Biochemist: This site on the 3-isopropylmalate dehydratase small subunit, from Pseudomonadota, is mostly strands and loops, offering backbone polar groups beside aromatic side chains. How does a nanobody cover the rings while satisfying those groups?

The target sequence is MDPFIRIEGRAYPLGRPNIDTDTIIAAKWLKTISRKGLGKAAFETVRSEPGNVFNDPRFKDAPIIIAGENFGCGSSREHAAWAMIDMGIRVIIAPSFSDIFAGNAFRNGILTVTLSEDQVNCLLRAAEQQPITVDLETCTIATPSDWYRFEIEPFRQDCLLKGFDEIAITLELDVTIAVYEAQRELDTPWIFRKVI

The starting nanobody is QVQLVESGGGLVQPGGSLRLSCAASGIIFRGNMMGWYRQAPGKQRELVARSIGPTVTYYADSVKGRFTISRDNDKSTVYLQMNSLKPEDTAVYYCNIQWYGAGSTHSDSSWGQGTQVTVSS

Predicted complex (target, then binder):
Amino acid sequence: MDPFIRIEGRAYPLGRPNIDTDTIIAAKWLKTISRKGLGKAAFETVRSEPGNVFNDPRFKDAPIIIAGENFGCGSSREHAAWAMIDMGIRVIIAPSFSDIFAGNAFRNGILTVTLSEDQVNCLLRAAEQQPITVDLETCTIATPSDWYRFEIEPFRQDCLLKGFDEIAITLELDVTIAVYEAQRELDTPWIFRKVI
Amino acid sequence: QVQLVESGGGLVQPGGSLRLSCAASGIIFRGNMMGWYRQAPGKQRELVARSIGPTVTYYADSVKGRFTISRDNDKSTVYLQMNSLKPEDTAVYYCNIQWYGAGSTHSDSSWGQGTQVTVSS
């Protein structure tokens, strides 16, 4: 995947809670479309609505989506992340994400940014008129009028900055998991004793 | 206990240049917003320039191309280089820093006392 330090562009002000993976990419597209075709099928039902943000020429080719809480809920299929990449999305900003989707997004080089609901509402309003700059090196999101700081796990930040591929990311995650499991054994030895 | 001290203001002729400095103490610079604002008599304080981290900058339209914000993290100092000064640039210039505390969803800020810039013949 391509390295990612900073993105400046428009953002789709989607603003909807509970966007599930079937809304991102319907199951019927998963067996008949290569990865490279998934972006055209992304958000098919939303695109059929009058006045939707994905057909609004103000946001054409935007690299950023601003959504409501619980983005990527539903099934665990990685096809939702593939559809986002093929659509040209590199950053998704929301109050919360499903853990499985956030993991799939990360493995595919997509930054998921969690901000408070109030911050997201401010960004939704700003995105109607202004471009947004997301800087992964400083962990900031800026508009001409406002700025926000976000948190990201240092391992994920480093992987996205360097553009690690899916295999390299998997190897790095295995080391992180092993460190976590070792710490749990030190903290709660009674759980691990006599297991197998 | 963030403290900001501006310097470098003064009287200058139209077309001249000044460099404002703002020395900060009590804060780590990386990842913070540093900004210059100005207030002319009888007017509201307005943004002049802002720097978010070392690489993202914004300028008011009225100063774009003439003013440059920069920072020196080793000296904990932010600068405003002002070139091609006009009488309309006459104001008190204030340094502002904003940061996020650990786990906070809103920024904290601190202001300097201001430095006078006067552009007149």

Structural biologist: The structures and effects here all come from computation, not experiment. Numbering is sequential along each chain, without an antibody scheme. Initially, the binder's Met33, Ile52, Gln98 and Tyr100 gather around the target's Trp147, while its Arg50 and Tyr58 hydrogen-bond to target backbone. Edits are always in the binder, and each mutant is compared with the baseline, the best design so far.

Biochemist: Would I regret ordering S104A, binding-wise?

Structural biologist: Not really; predicted binding is about unchanged. Neither serine nor alanine at this CDR3 position keeps steady contact with the target. A salt bridge appears between binder Arg30 and target Glu137 without evident benefit, and the baseline stays.

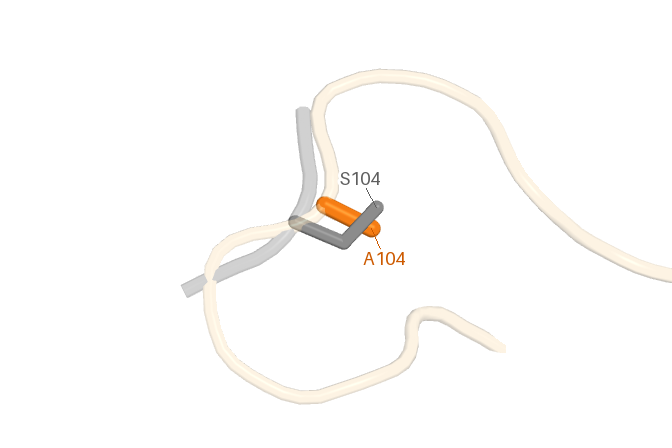
S104A, with no target residue close enough to draw; close-ups show old side chains gray, new ones orange and target residues blue. Throughout, dashed lines are the polar contacts of just the one model drawn; a bond that most other predictions lack is treated as absent in the text.

Biochemist: Is R50A+Y100L going to bind worse?

Structural biologist: Yes, far worse in the prediction. Arg50 in CDR2 hydrogen-bonds to the target's Pro144 backbone and rests against Asp146. Tyr100 in CDR3 bonds to the Trp147 backbone and lies along Trp147, Tyr148 and Arg149. Neither replacement side chain can hydrogen-bond, and no reliable complex emerges, though I can't divide the blame.

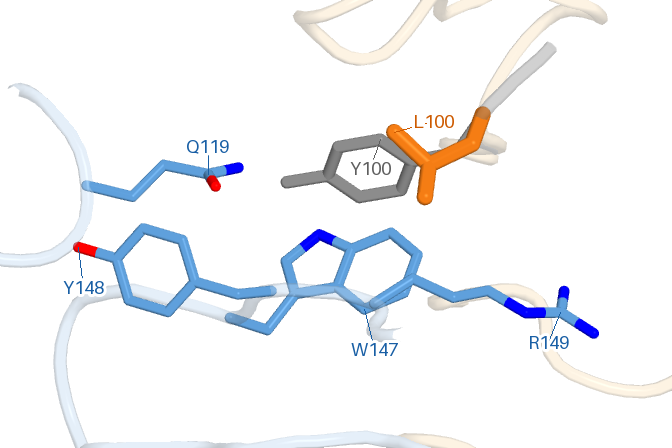
Y100L laid onto the baseline pose, with target Gln119, Trp147, Tyr148 and Arg149.

Biochemist: Does R50L alone retain, exceed or fall short of the baseline's binding?

Structural biologist: It is predicted to fall far short, with no convincing placement on the target. Leucine offers bulk, but probably lacks what matters here: a long reach, a donor for the Pro144 backbone and a positive charge near Asp146.

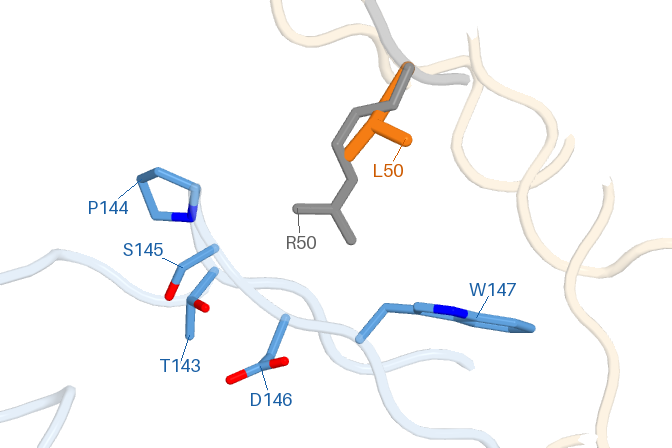
R50L laid onto the baseline pose, with target Pro144, Ser145 and Asp146.

Biochemist: Does binding survive Y58R+Q98M intact?

Structural biologist: No, modelled binding weakens greatly and the docking becomes uncertain. Tyr58 in CDR2 bonds to the target's Ala142 backbone and covers Ala142, Thr143 and Pro144; Gln98 in CDR3 touches Trp147 and hydrogen-bonds to it. Losing either the ring or the amide could be responsible.

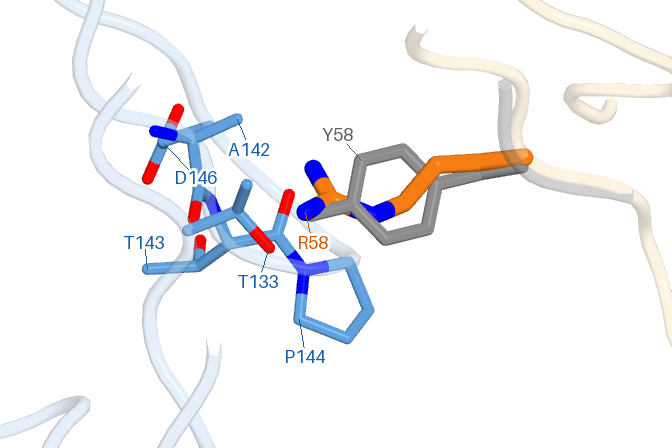
Y58R laid onto the baseline pose, with target Ala142, Thr143 and Pro144.

Biochemist: Does Q98F+T105Q reduce binding?

Structural biologist: Yes, it sharply reduces expected binding, leaving no dependable pose. Phenylalanine cannot reproduce Gln98's hydrogen bond to Trp147. Thr105 in CDR3 sits against the target's Ser116 and bonds through its own backbone to Gln119, an arrangement the longer glutamine might disturb. The two effects aren't separable.

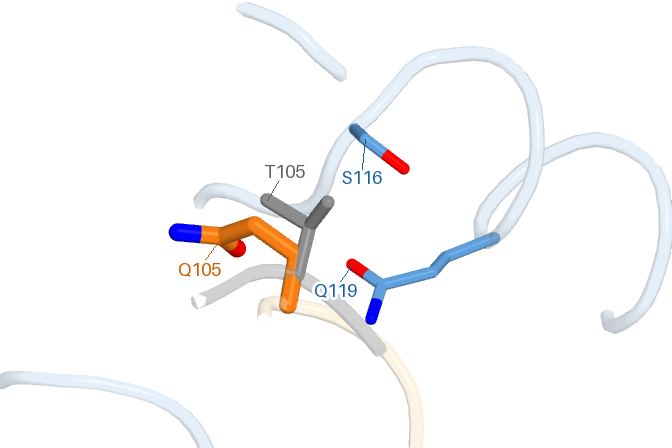
T105Q, with target Ser116 and Gln119.

Biochemist: Is N32M+G53E an order I'd regret?

Structural biologist: Probably; predicted binding gets much worse, and the nanobody finds no clear seat. Asn32 in CDR1 only grazes the target's Trp147, and Gly53 in CDR2 only grazes Thr138. Such light contacts don't explain the loss; crowding or altered loop shape might.

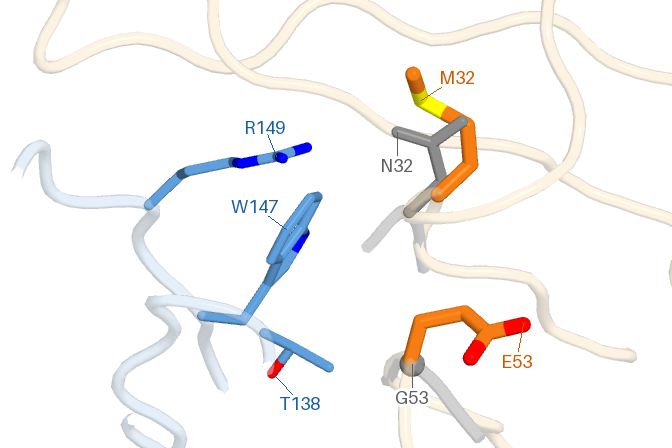
G53E and N32M laid onto the baseline pose, with target Thr138, Trp147 and Arg149.

Biochemist: Will S107P bind the target worse?

Structural biologist: No, it is predicted to bind better, and it becomes the baseline. Both serine and proline at this CDR3 position merely brush the target's Trp147, but binder Val56 now settles against target Thr133. Proline restricts the backbone, so it may steady the loop in a useful shape.

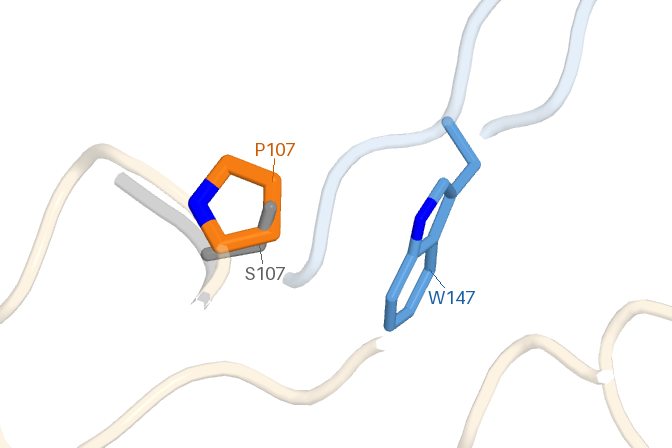
S107P, with target Trp147.

Biochemist: Does V56R match, beat or trail that baseline?

Structural biologist: It trails far behind in computed binding, without a trustworthy pose. Valine's compact side chain in CDR2 fits against the target's Thr133. Arginine may be too long there, and its charge may be unwelcome near the target's Arg6.

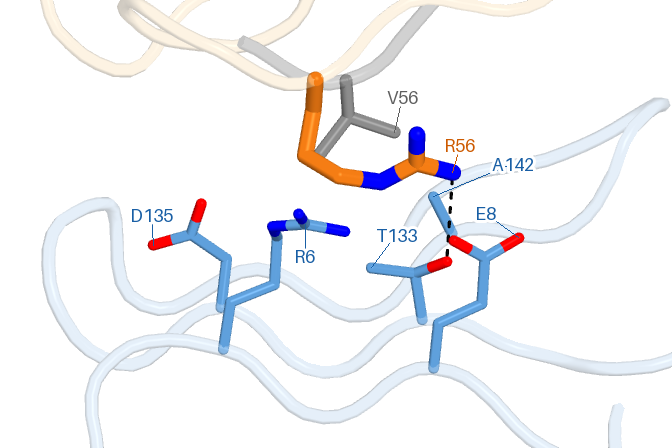
V56R, with target Arg6, Glu8, Thr133 and Asp135.

Biochemist: Does binding come through R50G intact?

Structural biologist: No, it weakens severely in the model. The bond to the target's Pro144 backbone disappears, and glycine makes no lasting contact. The binder shifts: its Ile52 picks up Thr138, but its Val56 leaves Thr133 and its Tyr58 stops packing against Ala142 and Thr143. Together with the leucine result, this suggests that arginine helps position CDR2.

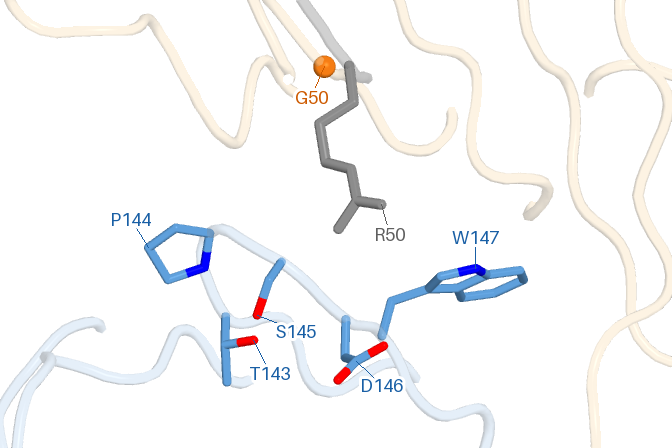
R50G, with target Pro144, Ser145 and Asp146.

Biochemist: Does Q98L lower binding?

Structural biologist: Yes, predicted binding drops steeply, and no credible complex forms. Leucine is close to glutamine in size but cannot hydrogen-bond to the target's Trp147. I infer that this position needs polarity, which also fits the methionine and phenylalanine mutants, although those carried other edits.

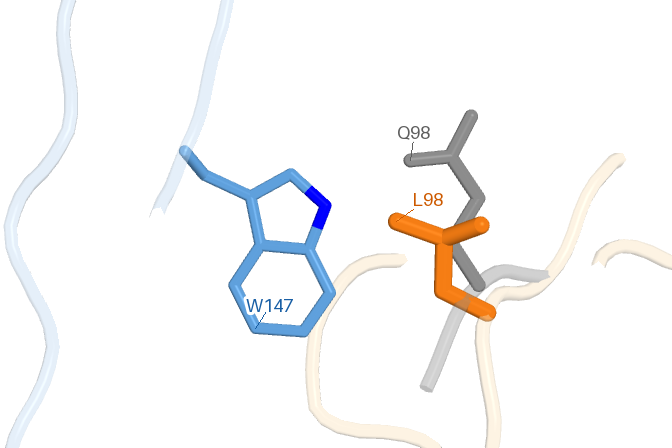
Q98L laid onto the baseline pose, with target Trp147.

Biochemist: Would I be sorry I ordered Y100F?

Structural biologist: Probably; expected binding is far worse. The ring still lies along the target's Trp147, Tyr148 and Arg149, but without the hydroxyl it loses the bond to the Trp147 backbone. The pose moves, and the backbone of binder Gly101, Ser104 and Thr105 now bonds to Arg149. Meanwhile, Gln98 loses its bond to Trp147, Ile52 leaves Thr140 and Val56 leaves Thr133. The hydroxyl seems to hold the wider interface in register.

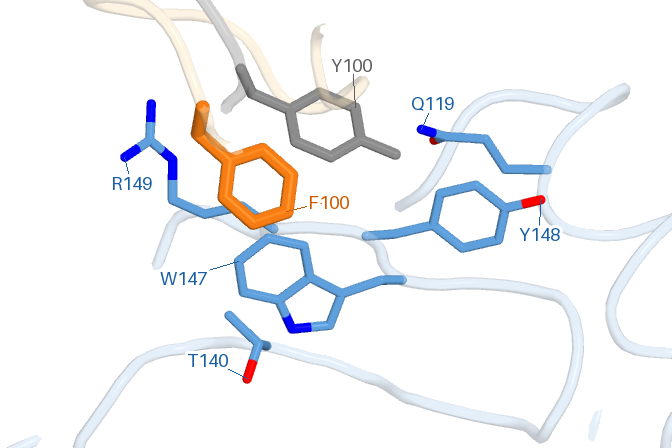
Y100F, with target Trp147, Tyr148 and Arg149.

Biochemist: Is Y58E going to bind worse?

Structural biologist: Yes, much worse by prediction, with no well-defined pose. Glutamate has no ring to spread over the target's Ala142, Thr143 and Pro144, and it cannot normally donate a hydrogen bond. Tyrosine's combination of flat surface and hydroxyl probably suits this stretch, consistent with the earlier arginine mutant.

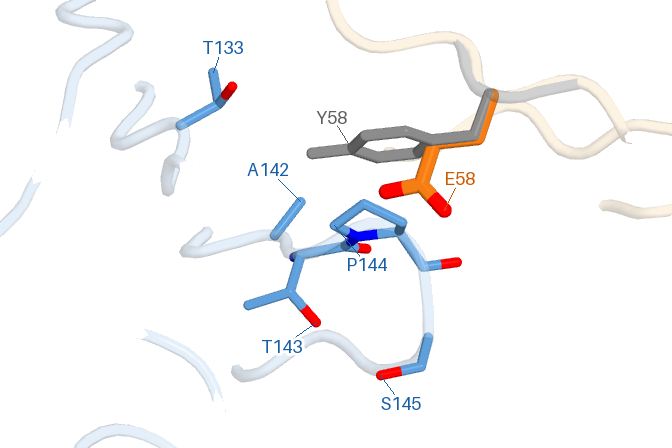
Y58E laid onto the baseline pose, with target Ala142, Thr143 and Pro144.

Biochemist: Does P54G+A102P retain, exceed or fall short of the baseline's binding?

Structural biologist: It is predicted to exceed it, so both edits join S107P in the baseline. Pro54 in CDR2 just skims the target's Thr138, and glycine has no steady contact; position 102 in CDR3 has none before or after. Binder Thr55 switches its hydrogen bond from target Arg6 to Asp135. A freer CDR2 or a stiffer CDR3 could be helping, but neither edit is tested alone.

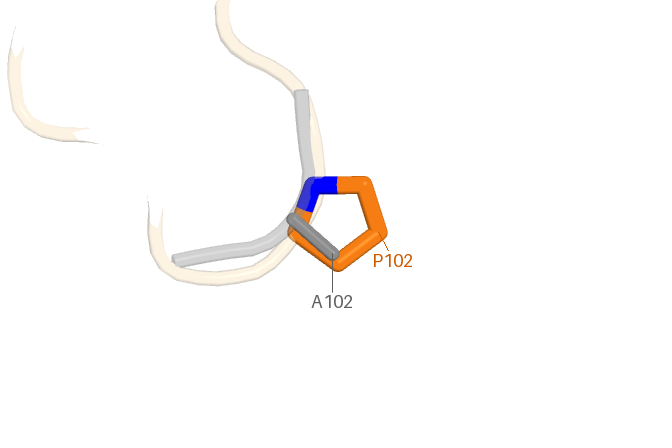
A102P, with no target residue close enough to draw.

Biochemist: Does binding survive Y100W intact?

Structural biologist: No, computed binding is far weaker. Tryptophan keeps the packing along the target's Trp147, Tyr148 and Arg149 but lacks the bond to the Trp147 backbone. Binder Thr105 also loses both Ser116 and Gln119, perhaps displaced by the larger ring. As with phenylalanine, aromatic surface alone appears insufficient.

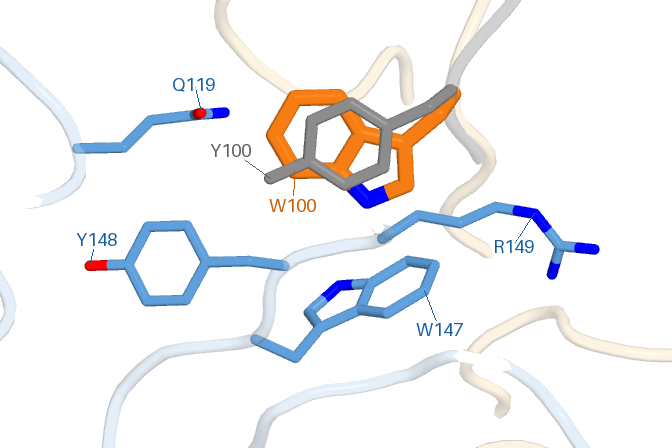
Y100W, with target Gln119, Trp147, Tyr148 and Arg149.

Biochemist: Does V56M+Y100I reduce binding?

Structural biologist: Yes, heavily, according to the prediction, and the binder's placement becomes unreliable. Methionine lengthens the side chain facing the target's Thr133, while isoleucine removes both ring and hydroxyl beside Trp147. The other position 100 mutants make isoleucine a likely culprit, but methionine's share is unknown.

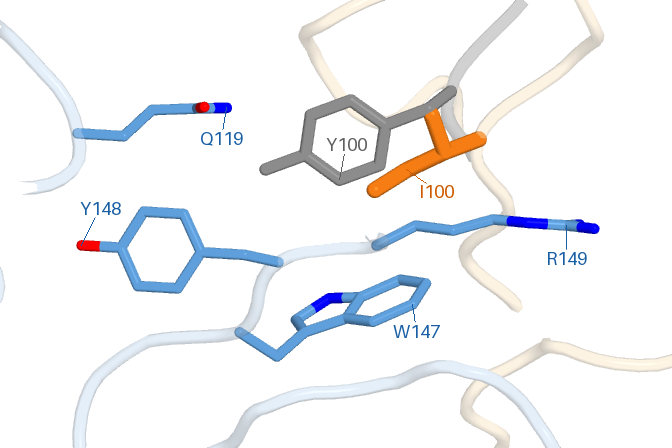
Y100I laid onto the baseline pose, with target Gln119, Trp147, Tyr148 and Arg149.

Biochemist: Which design is best overall?

Structural biologist: The one carrying P54G+A102P+S107P. Its predicted binding is far better than the starting design's, and its interface is modelled with confidence.

Its sequence is QVQLVESGGGLVQPGGSLRLSCAASGIIFRGNMMGWYRQAPGKQRELVARSIGGTVTYYADSVKGRFTISRDNDKSTVYLQMNSLKPEDTAVYYCNIQWYGPGSTHPDSSWGQGTQVTVSS

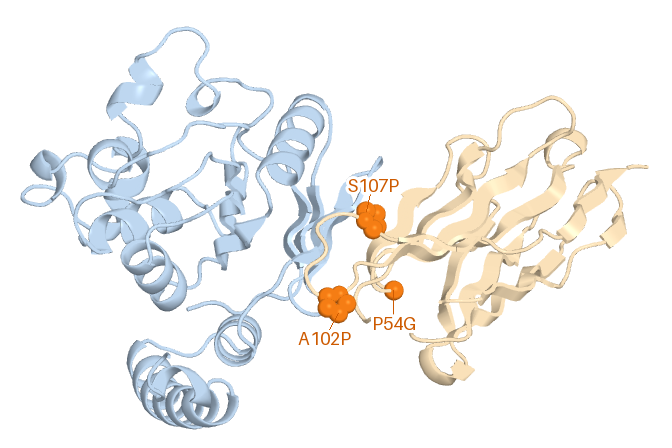
The final complex, with the target pale blue, the binder pale orange and the side chains that differ from the start as orange spheres.

Biochemist: So what does this target want from a binder?

Structural biologist: The predictions favor side chains that pack and hydrogen-bond at once. That means binder Arg50 reaching the Pro144 and Ser145 backbone beside Asp146, Tyr58 covering Ala142 through Pro144, Gln98 bonding to Trp147, and Tyr100 bonding to the Trp147 backbone while lying along Trp147 through Arg149.

Around that core, the best model keeps hydrophobic Met33 and Ile52 against the target's Trp147, compact Val56 against Thr133, Thr55 bonded to Asp135, and Thr105 beside Ser116 and Gln119, though not all of these are tested individually.

The predictions disfavor nonpolar replacements at binder positions 50 and 98, charge at 56 or 58, and even other aromatics at 100. The predicted gains come from proline and glycine edits at loop positions with little or no direct contact, so they favor preserving the core and adjusting the loops around it.